Biochemist: Which surface of the target does this nanobody cover?

Structural biologist: The target is the anti-sigma-V factor RsiV from Bacillales, and the binder covers a patch made mostly of loops, with some strand alongside. Aromatic and aliphatic side chains are mixed there with acidic ones. The structures we discuss, and every gain, loss or tie, come from computation rather than measurement.

Biochemist: Here is the target sequence: MKVSFPLPVQTIRFQAEGVRVYAPAVSGLTDSNVQNKINQTIEMQTKTLMNEQGYPKQASNLEMTGSYEIKTNQRAVLSLCLRNYAYIQGHAHGLTIIRSLTANTATGRFYLLHELFKPGSEYVTKISELIRIQIKERELPLLEPFAGIWPDQEFYISDKALVIYFQAYEITPYYVGLPMFPIPVYTLHNLIEEKSPLGAMLAE

And the starting nanobody: QVQLVESGGGLVQAGGSLRLSCAASGFTIRFLYVAWYRQAPGKEREWVAAITGPTGRLKYADSVKGRFTISRDNAKNTVYLQMNSLKPEDTAVYYCYVLSEGDYWGQGTQVTVSA

This is the structural model for those sequences.
């Protein structure tokens, strides 16, 4: 049987008093083991994110709202963001954390940033320079001079762009939110591992 | 109530070590920008090191790289600055700083490094 893209996506709900968190689950894969692996990984990451932001340990004074966005669902690539907002009563403000996941849906393998690039490539340097250009052009307020990305910096894939992002407070003050830096995949062509999810975006 | 309490300062010989602590109450510092600053007599307050975000990213001023280590104990809501290979020019009052919706500063702890 032939897999059709985009894969169907269902919403899974995690609910308790003051807590409403929604996460995706995929269907339409022919290999049920791969489908289960993907969905179980998404569920585990959703629950981990909820735990990191106080559920269930601080449930009595916690408000939590979680949602998701599908960023890529084509070419056997699934890339998504889990967005989780939490407010603990008496604190100055709530906090949103974004956790992203990128998988090859033919294998069920999830990828870290370094796994998108050829071994030994200088992708950290190249991506960091592209981000410095965007910081300057956008006049982003920085907490300190930009030191570059980490080798496994958080990312998602949106069609023909690698999007590098930072959490609140990581490089900018709270009011900036979570700064995101789209990088066209063609600018990274020579560094990209062809068999990776990012390599899949080079086609056409 | 938000409070930042530094401790661990003191007098130490050059080449020695100290560990500073910053205990926070009234908010969870795990997800926030937390930094150490220092101020020597007659100088402006200078950024030293930071730990930020849920991933705990570490950042250092060039003058302290390789000698100082910032770390975080989320269970104790406490940030540390391990200072090794101390030099007389590290002599300063060290301040804990947390950025939330506003600026929060500790009282400072004195570090004195003798030749």
């Amino acid at each position: 049987m032939k897999v059709s893209f985009p894969l169907p996506v269902q919403t899974i709900r995690f609910q308790a008093e003051g807590v409403r968190v929604y996460a995706p689950a995929v269907s339409g894969l022919t290999d049920s083991n791969v489908q289960n692996k993907i969905n179980q990984t998404i569920e585990m990451q959703t629950k981990t994110l909820m735990n990191e932001q106080g559920y269930p340990k601080q449930a009595s004074n916690l408000e939590m709202t979680g949602s998701y966005e599908i960023k890529t669902n084509q070419r056997a690539v699934l890339s998504l963001c889990l967005r989780n907002y939490a407010y603990i009563q008496g604190h100055a403000h709530g906090l949103t954390i974004i956790r992203s996941l990128t998988a090859n849906t033919a294998t069920g393998r999830f990828y870290l940033l370094h796994e998108l690039f050829k071994p030994g490539s200088e992708y950290v340097t190249k991506i960091s320079e592209l981000i410095r250009i965007q910081i300057k052009e956008r006049e982003l307020p920085l907490l300190e001079p930009f030191a570059g990305i980490w080798p496994d910096q958080e990312f998602y894939i949106s069609d023909k762009a690698l999007v590098i992002y930072f959490q609140a407070y990581e490089i900018t003050p709270y009011y900036v939110g979570l700064p995101m830096f789209p990088i066209p995949v063609y600018t990274l062509h020579n560094l990209i591992e062809e068999k990776s999810p990012l390599g899949a975006m080079l086609a056409e | 109530q938000v409070q930042l309490v530094e401790s661990g300062g003191g007098l130490v010989q050059a080449g020695g070590s100290l560990r500073l602590s910053c205990a926070a109450s009234g908010f969870t510092i795990r997800f926030l920008y937390v930094a150490w600053y220092r101020q020597a007599p007659g100088k402006e307050r200078e950024w030293v090191a930071a730990i930020t975000g849920p991933t705990g990213r570490l950042k250092y001023a060039d003058s302290v790289k390789g000698r100082f280590t910032i770390s975080r104990d989320n269970a104790k809501n406490t940030v540390y600055l391990q200072m090794n290979s101390l030099k007389p020019e590290d002599t300063a009052v060290y301040y804990c700083y947390v950025l939330s919706e506003g600026d929060y500063w500790g009282q400072g702890t004195q570090v004195t490094v003798s030749a």

We number straight along each chain, without an antibody numbering scheme. How does the binder sit?

Structural biologist: Its CDR1 lies against the target's Glu52, Gln53, Leu95, Ile97, Leu143, Glu144 and Tyr169. CDR2 extends to the target's Trp150 and Glu170, with binder Lys59 forming a salt bridge to target Glu144. CDR3 meets the target's His93 and Leu143, and the backbone of binder Ser100 hydrogen-bonds to target Tyr169.

Biochemist: What does F31L, in CDR1, do?

Structural biologist: It ranks worse than the start. Binder Phe31 rests against the target's Gln53, Leu95 and Ile97, whereas the leucine design cannot be placed reliably. Leucine is also hydrophobic, so the ring's size or flat shape may be what matters.

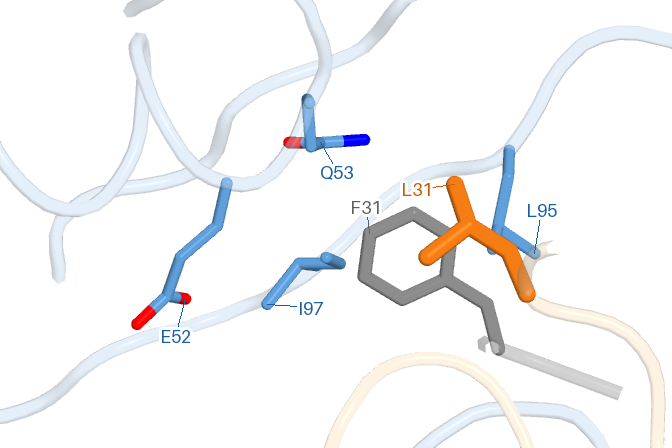
F31L near target Glu52, Gln53, Leu95 and Ile97, with the old side chain gray, the new one orange and target residues blue. Here and below, any dashes link polar atoms that lie close in one sampled model; the text goes by what most predictions agree on, which may be fewer bonds.

Biochemist: And R57F, in CDR2?

Structural biologist: This is expected to be a weaker binder than the start. Binder Arg57 lies against target Trp150 and hydrogen-bonds to target Gln153. Phenylalanine could in principle stack with a tryptophan, but has neither the charge nor the hydrogen-bond donors. That may be the cost, though its binding mode is too uncertain to say.

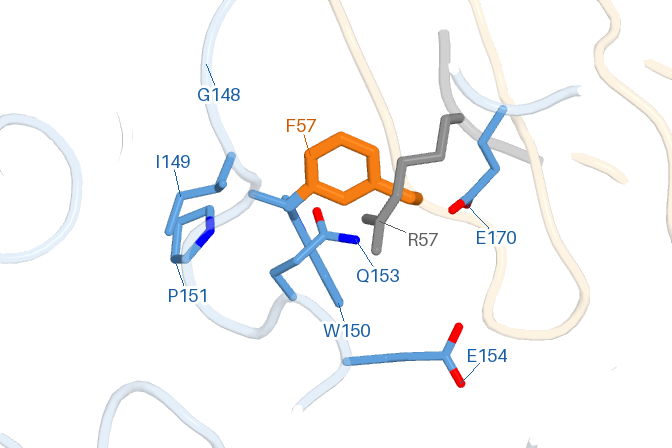
R57F with the target's Trp150, Gln153 and Glu170.

Biochemist: How does E101L, in CDR3, fare?

Structural biologist: It ranks better and becomes the current lead. Binder Glu101 touches target His93, and leucine keeps that contact while adding target Tyr174. Elsewhere, binder Thr28 meets target His91, and binder Lys59 meets target Trp150. A nonpolar side chain plausibly suits the two rings, but the gain could also come from these wider adjustments.

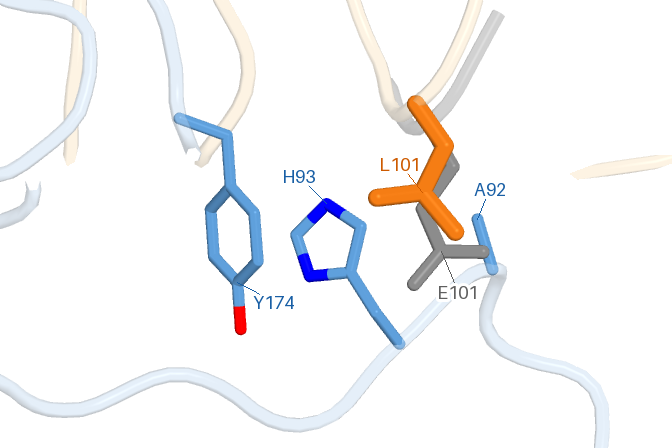
E101L beside target Ala92, His93 and Tyr174.

Biochemist: Building on that, what about Y33S, R57D and L99V, one in each CDR?

Structural biologist: The design ranks far worse than the current lead. In the lead, binder Tyr33 contacts the target's Leu143, Glu144 and Tyr169 and hydrogen-bonds to that glutamate. Binder Leu99 touches the target's Leu143, Tyr169 and Pro173, while Arg57 lies along target Trp150. The mutations shrink all three side chains and put a negative charge near acidic target residues. No dependable complex emerges, and we cannot apportion the blame.

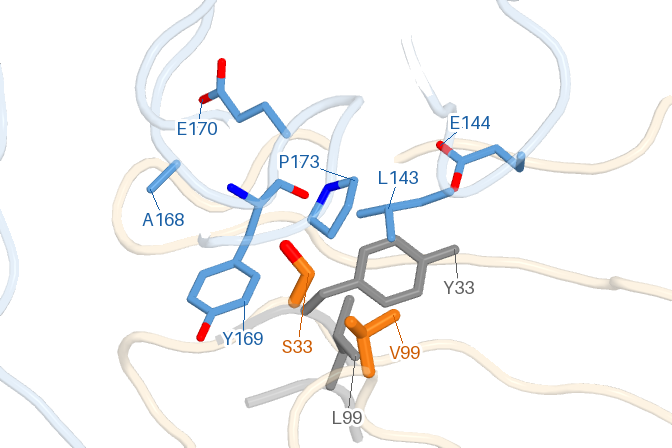
Y33S and L99V laid onto the earlier design's pose, with target Leu143, Glu144, Tyr169 and Pro173.

Biochemist: What happens with L32H, in CDR1?

Structural biologist: The prediction is a far weaker binder. Binder Leu32 sits against target Tyr169, and with histidine the docking becomes uncertain. I infer that a polar, rigid ring is a poor substitute for an aliphatic side chain at that spot.

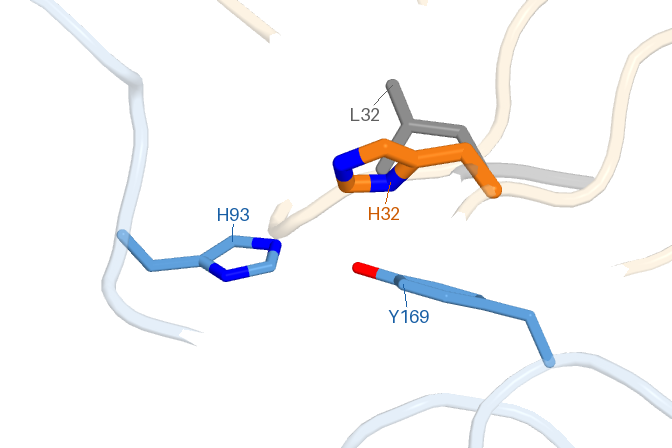
L32H next to the target's His93 and Tyr169.

Biochemist: And T28Y, earlier in that loop?

Structural biologist: It ranks about level with the current lead, which stays. Binder Thr28 both touches and hydrogen-bonds to target His91. Tyrosine keeps the contact without the bond, so either that bond is worth little or the larger ring makes up for it.

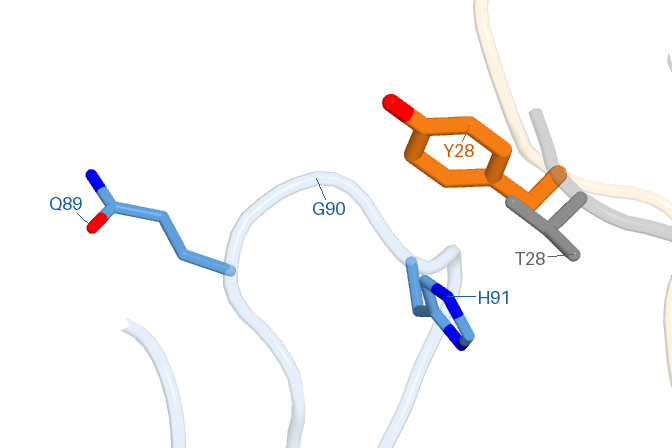
T28Y near target Gln89, Gly90 and His91.

Biochemist: Suppose F31L, Y33F and L101I come together?

Structural biologist: That design ranks far worse. It removes the binder's ring beside target Leu95 and Ile97, deletes the hydroxyl that can bond to target Glu144, and moves the side-chain branch next to target His93 and Tyr174. The new contacts cannot be established. F31L is already unfavorable alone, but the shares of the other two are unknown.

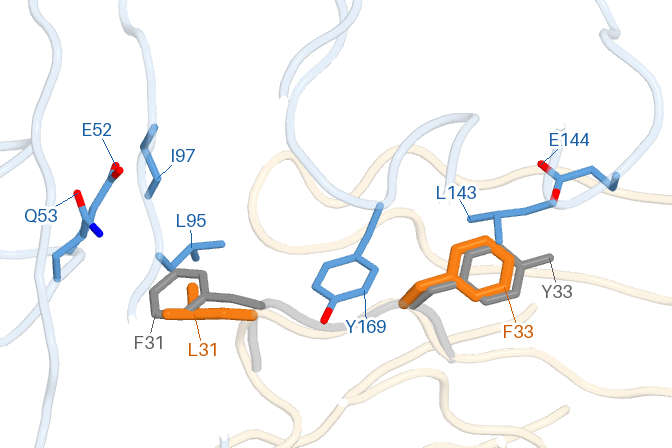
F31L and Y33F laid onto the earlier design's pose, with target Leu95, Ile97, Leu143, Glu144 and Tyr169.

Biochemist: What about L101P by itself?

Structural biologist: It is expected to be a far weaker binder. Leu101 of the binder reaches target His93 and Tyr174, while the proline design finds no convincing placement. Proline has less reach, lacks a backbone NH and restricts the chain, so it may distort CDR3 right beside Ser100's backbone bond to the target.

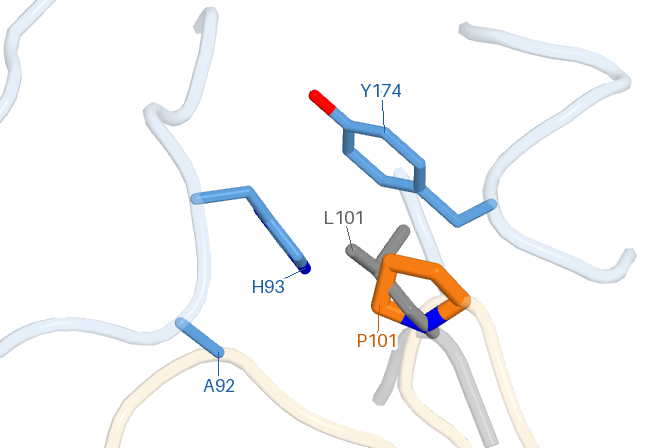
L101P with the target's Ala92, His93 and Tyr174.

Biochemist: How do F31N, Y33R and R57Y do as a set?

Structural biologist: They rank far worse than the current lead. Asparagine puts a small polar group where binder Phe31 meets target Leu95 and Ile97. Arginine at 33 could pair with target Glu144, but gives up the ring against target Leu143 and Tyr169. Tyrosine at 57 removes the positive charge beside target Trp150. With no trustworthy structure, each is only a possible cause.

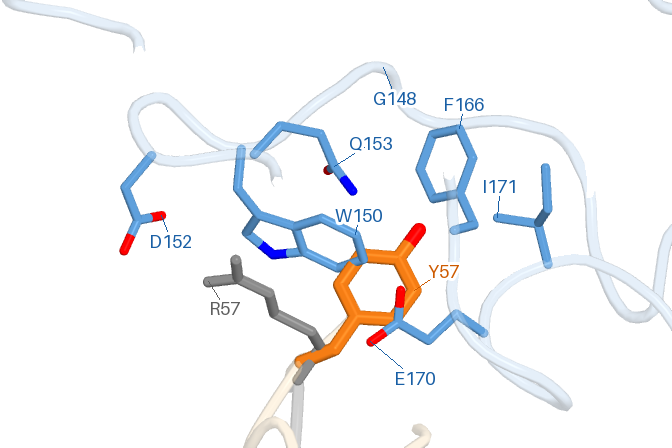
R57Y laid onto the earlier design's pose, near target Trp150, Asp152, Gln153 and Glu170.

Biochemist: And R30T, in CDR1?

Structural biologist: This one is expected to be a stronger binder, and it takes over as the current lead. Binder Arg30 hydrogen-bonds to the backbone of target Glu52, while threonine makes no consistent contact. However, binder Phe31 now reaches target His93 and Tyr169, and binder Thr52 also settles against that tyrosine. Giving up the arginine's bond may let the loop find a better seat.

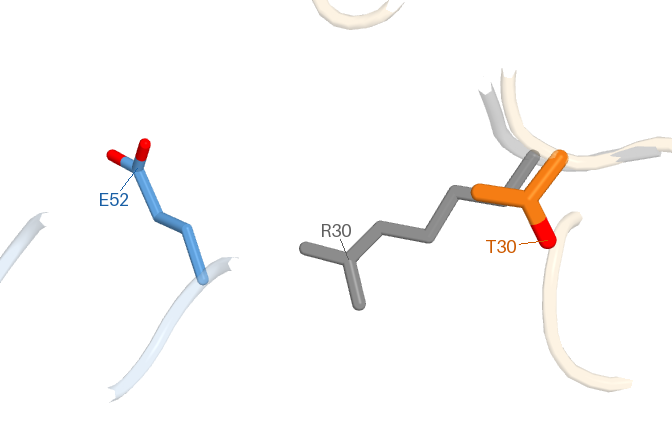
R30T and the target's Glu52.

Biochemist: With that carried forward, what do T28V, F31P and R57L give?

Structural biologist: A design that ranks far worse, with no reliable binding mode. In the lead, binder Phe31 nestles among the target's His91, His93, Leu95 and Tyr169, a space proline is unlikely to fill. Leucine cannot reproduce the salt bridge binder Arg57 now makes with target Glu170, and valine removes a hydroxyl beside target His91. These effects cannot be separated.

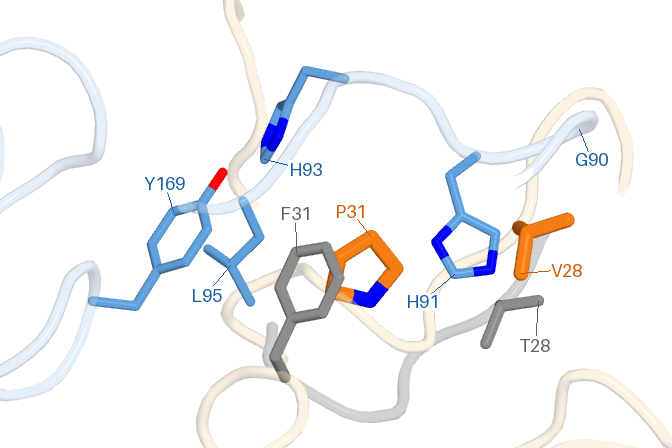
F31P and T28V with target Gly90, His91, His93, Leu95 and Tyr169.

Biochemist: What about V34L in CDR1, with L99S and L101E in CDR3?

Structural biologist: The combination ranks better and is now the current lead. Binder residue 34 has no lasting target contact as valine or leucine. Leu99 rests on target Tyr169, whereas serine only grazes the target's Leu143, Tyr169 and Pro173. Position 101 returns to glutamate yet keeps both target His93 and Tyr174, so reaching that tyrosine does not require leucine.

Elsewhere, binder Leu32 gains target His93, binder Tyr33 bonds to the backbone of target Leu143, and framework Trp47 meets target Pro145. Binder Thr52 loses its bond to the backbone of target Tyr169, and binder Pro54 leaves target Ile97 and Gln167. The interface seems to resettle, and no single mutation can take the credit.

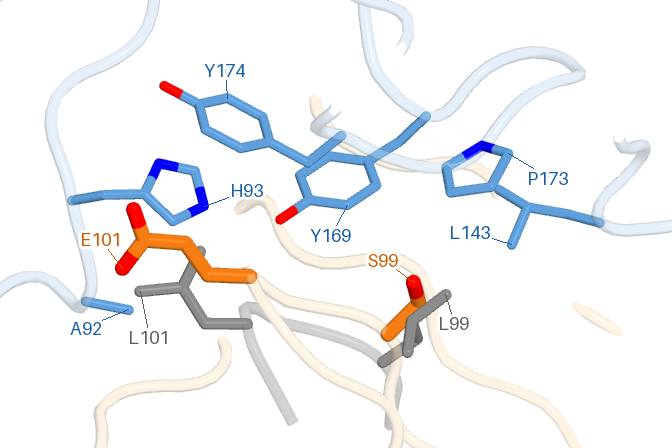
L101E and L99S among target His93, Leu143, Tyr169, Pro173 and Tyr174.

Biochemist: On that background, how does F31L with Y33K and T55V compare?

Structural biologist: It is expected to be a far weaker binder, and its position on the target is unresolved. Both aromatic rings at binder positions 31 and 33 go, along with Tyr33's hydrogen bonds to target Glu144 and the Leu143 backbone. Valine also removes a hydroxyl where binder Thr55 meets target Gln167. Whatever attraction lysine might have for the glutamate does not rescue the set.

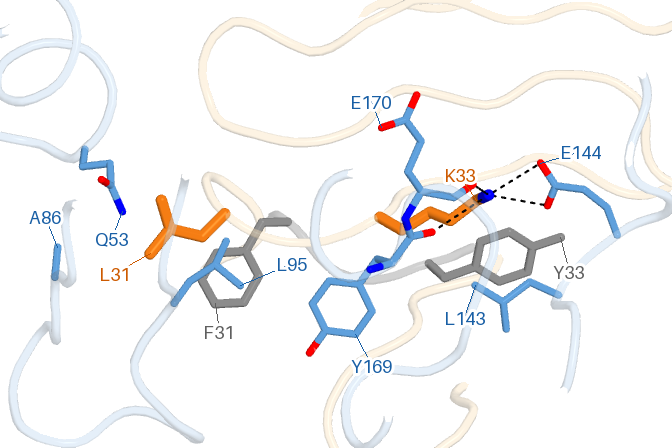
Y33K and F31L with target Leu95, Leu143, Glu144 and Tyr169.

Biochemist: And T28N, in CDR1?

Structural biologist: It ranks better, making it the current lead. Binder Thr28 at this stage touches target His91 and hydrogen-bonds to the backbone of target Gly90. Asparagine retains only the histidine contact. The contacts do not explain the improvement.

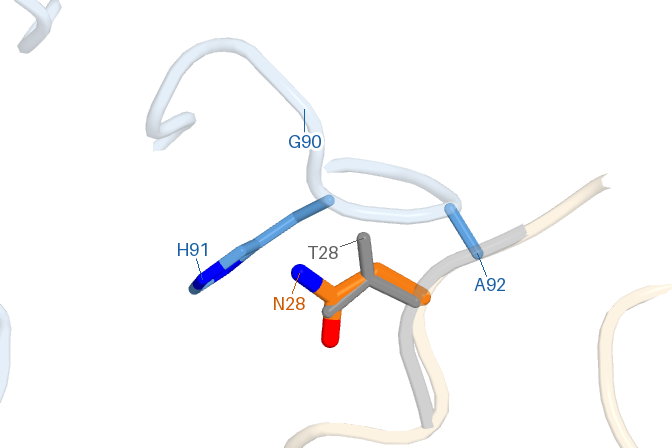
T28N beside the target's Gly90, His91 and Ala92.

Biochemist: What does P54S, in CDR2, do?

Structural biologist: Its ranking is essentially unchanged, so the lead keeps proline. In that lead, binder Pro54 lies against the target's Leu95, Ile97 and Tyr169. Serine instead hydrogen-bonds to the backbone of target Ala168, apparently an even trade of nonpolar contact for a polar one.

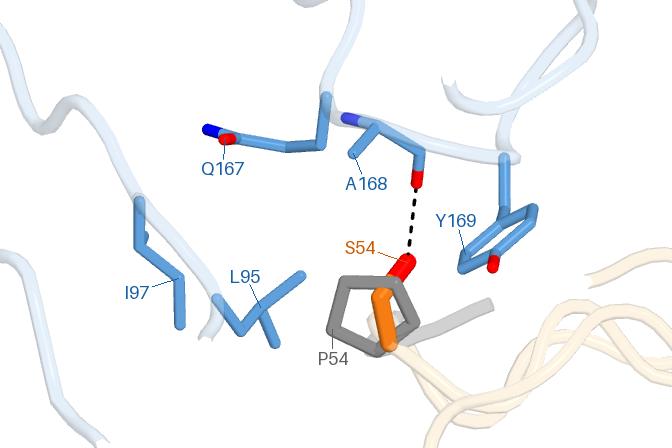
P54S near target Leu95, Ile97, Ala168 and Tyr169.

Biochemist: Which design comes out on top overall?

Structural biologist: The one carrying T28N, R30T, V34L and L99S, with position 101 back at its original glutamate. It ranks far better than the start, and its interface is predicted with confidence.

Its sequence is: QVQLVESGGGLVQAGGSLRLSCAASGFNITFLYLAWYRQAPGKEREWVAAITGPTGRLKYADSVKGRFTISRDNAKNTVYLQMNSLKPEDTAVYYCYVSSEGDYWGQGTQVTVSA

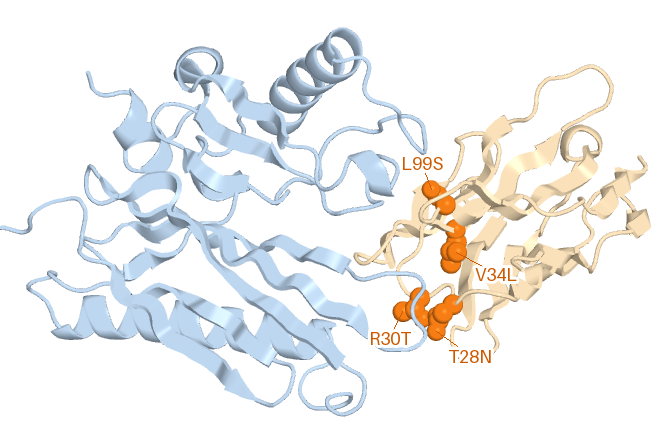
The whole final complex, with the target pale blue, the binder pale orange and side chains that differ from the start as orange spheres.

Biochemist: So what does this target want from a binder?

Structural biologist: The predictions favor a hydrophobic CDR1 core around target Tyr169. That means phenylalanine at binder position 31, also reaching target His91, His93 and Leu95, and leucine at 32. They favor tyrosine at 33, with its ring against target Leu143 and a hydrogen bond to target Glu144, although that position only changes alongside others. Positive side chains complement the acidic patch: binder Arg57 pairs with target Glu170 beside Trp150, and binder Lys59 with target Glu144. In CDR3, the Ser100 backbone holds target Tyr169, and either glutamate or leucine at 101 can span target His93 and Tyr174.

There is more freedom at binder positions 28 and 54. Asparagine is preferred at 28, proline and serine tie at 54, and threonine outranks arginine at 30. The things to avoid are losing the ring at 31, histidine at 32, proline at 101, and sacrificing Arg57's charge and hydrogen bonding.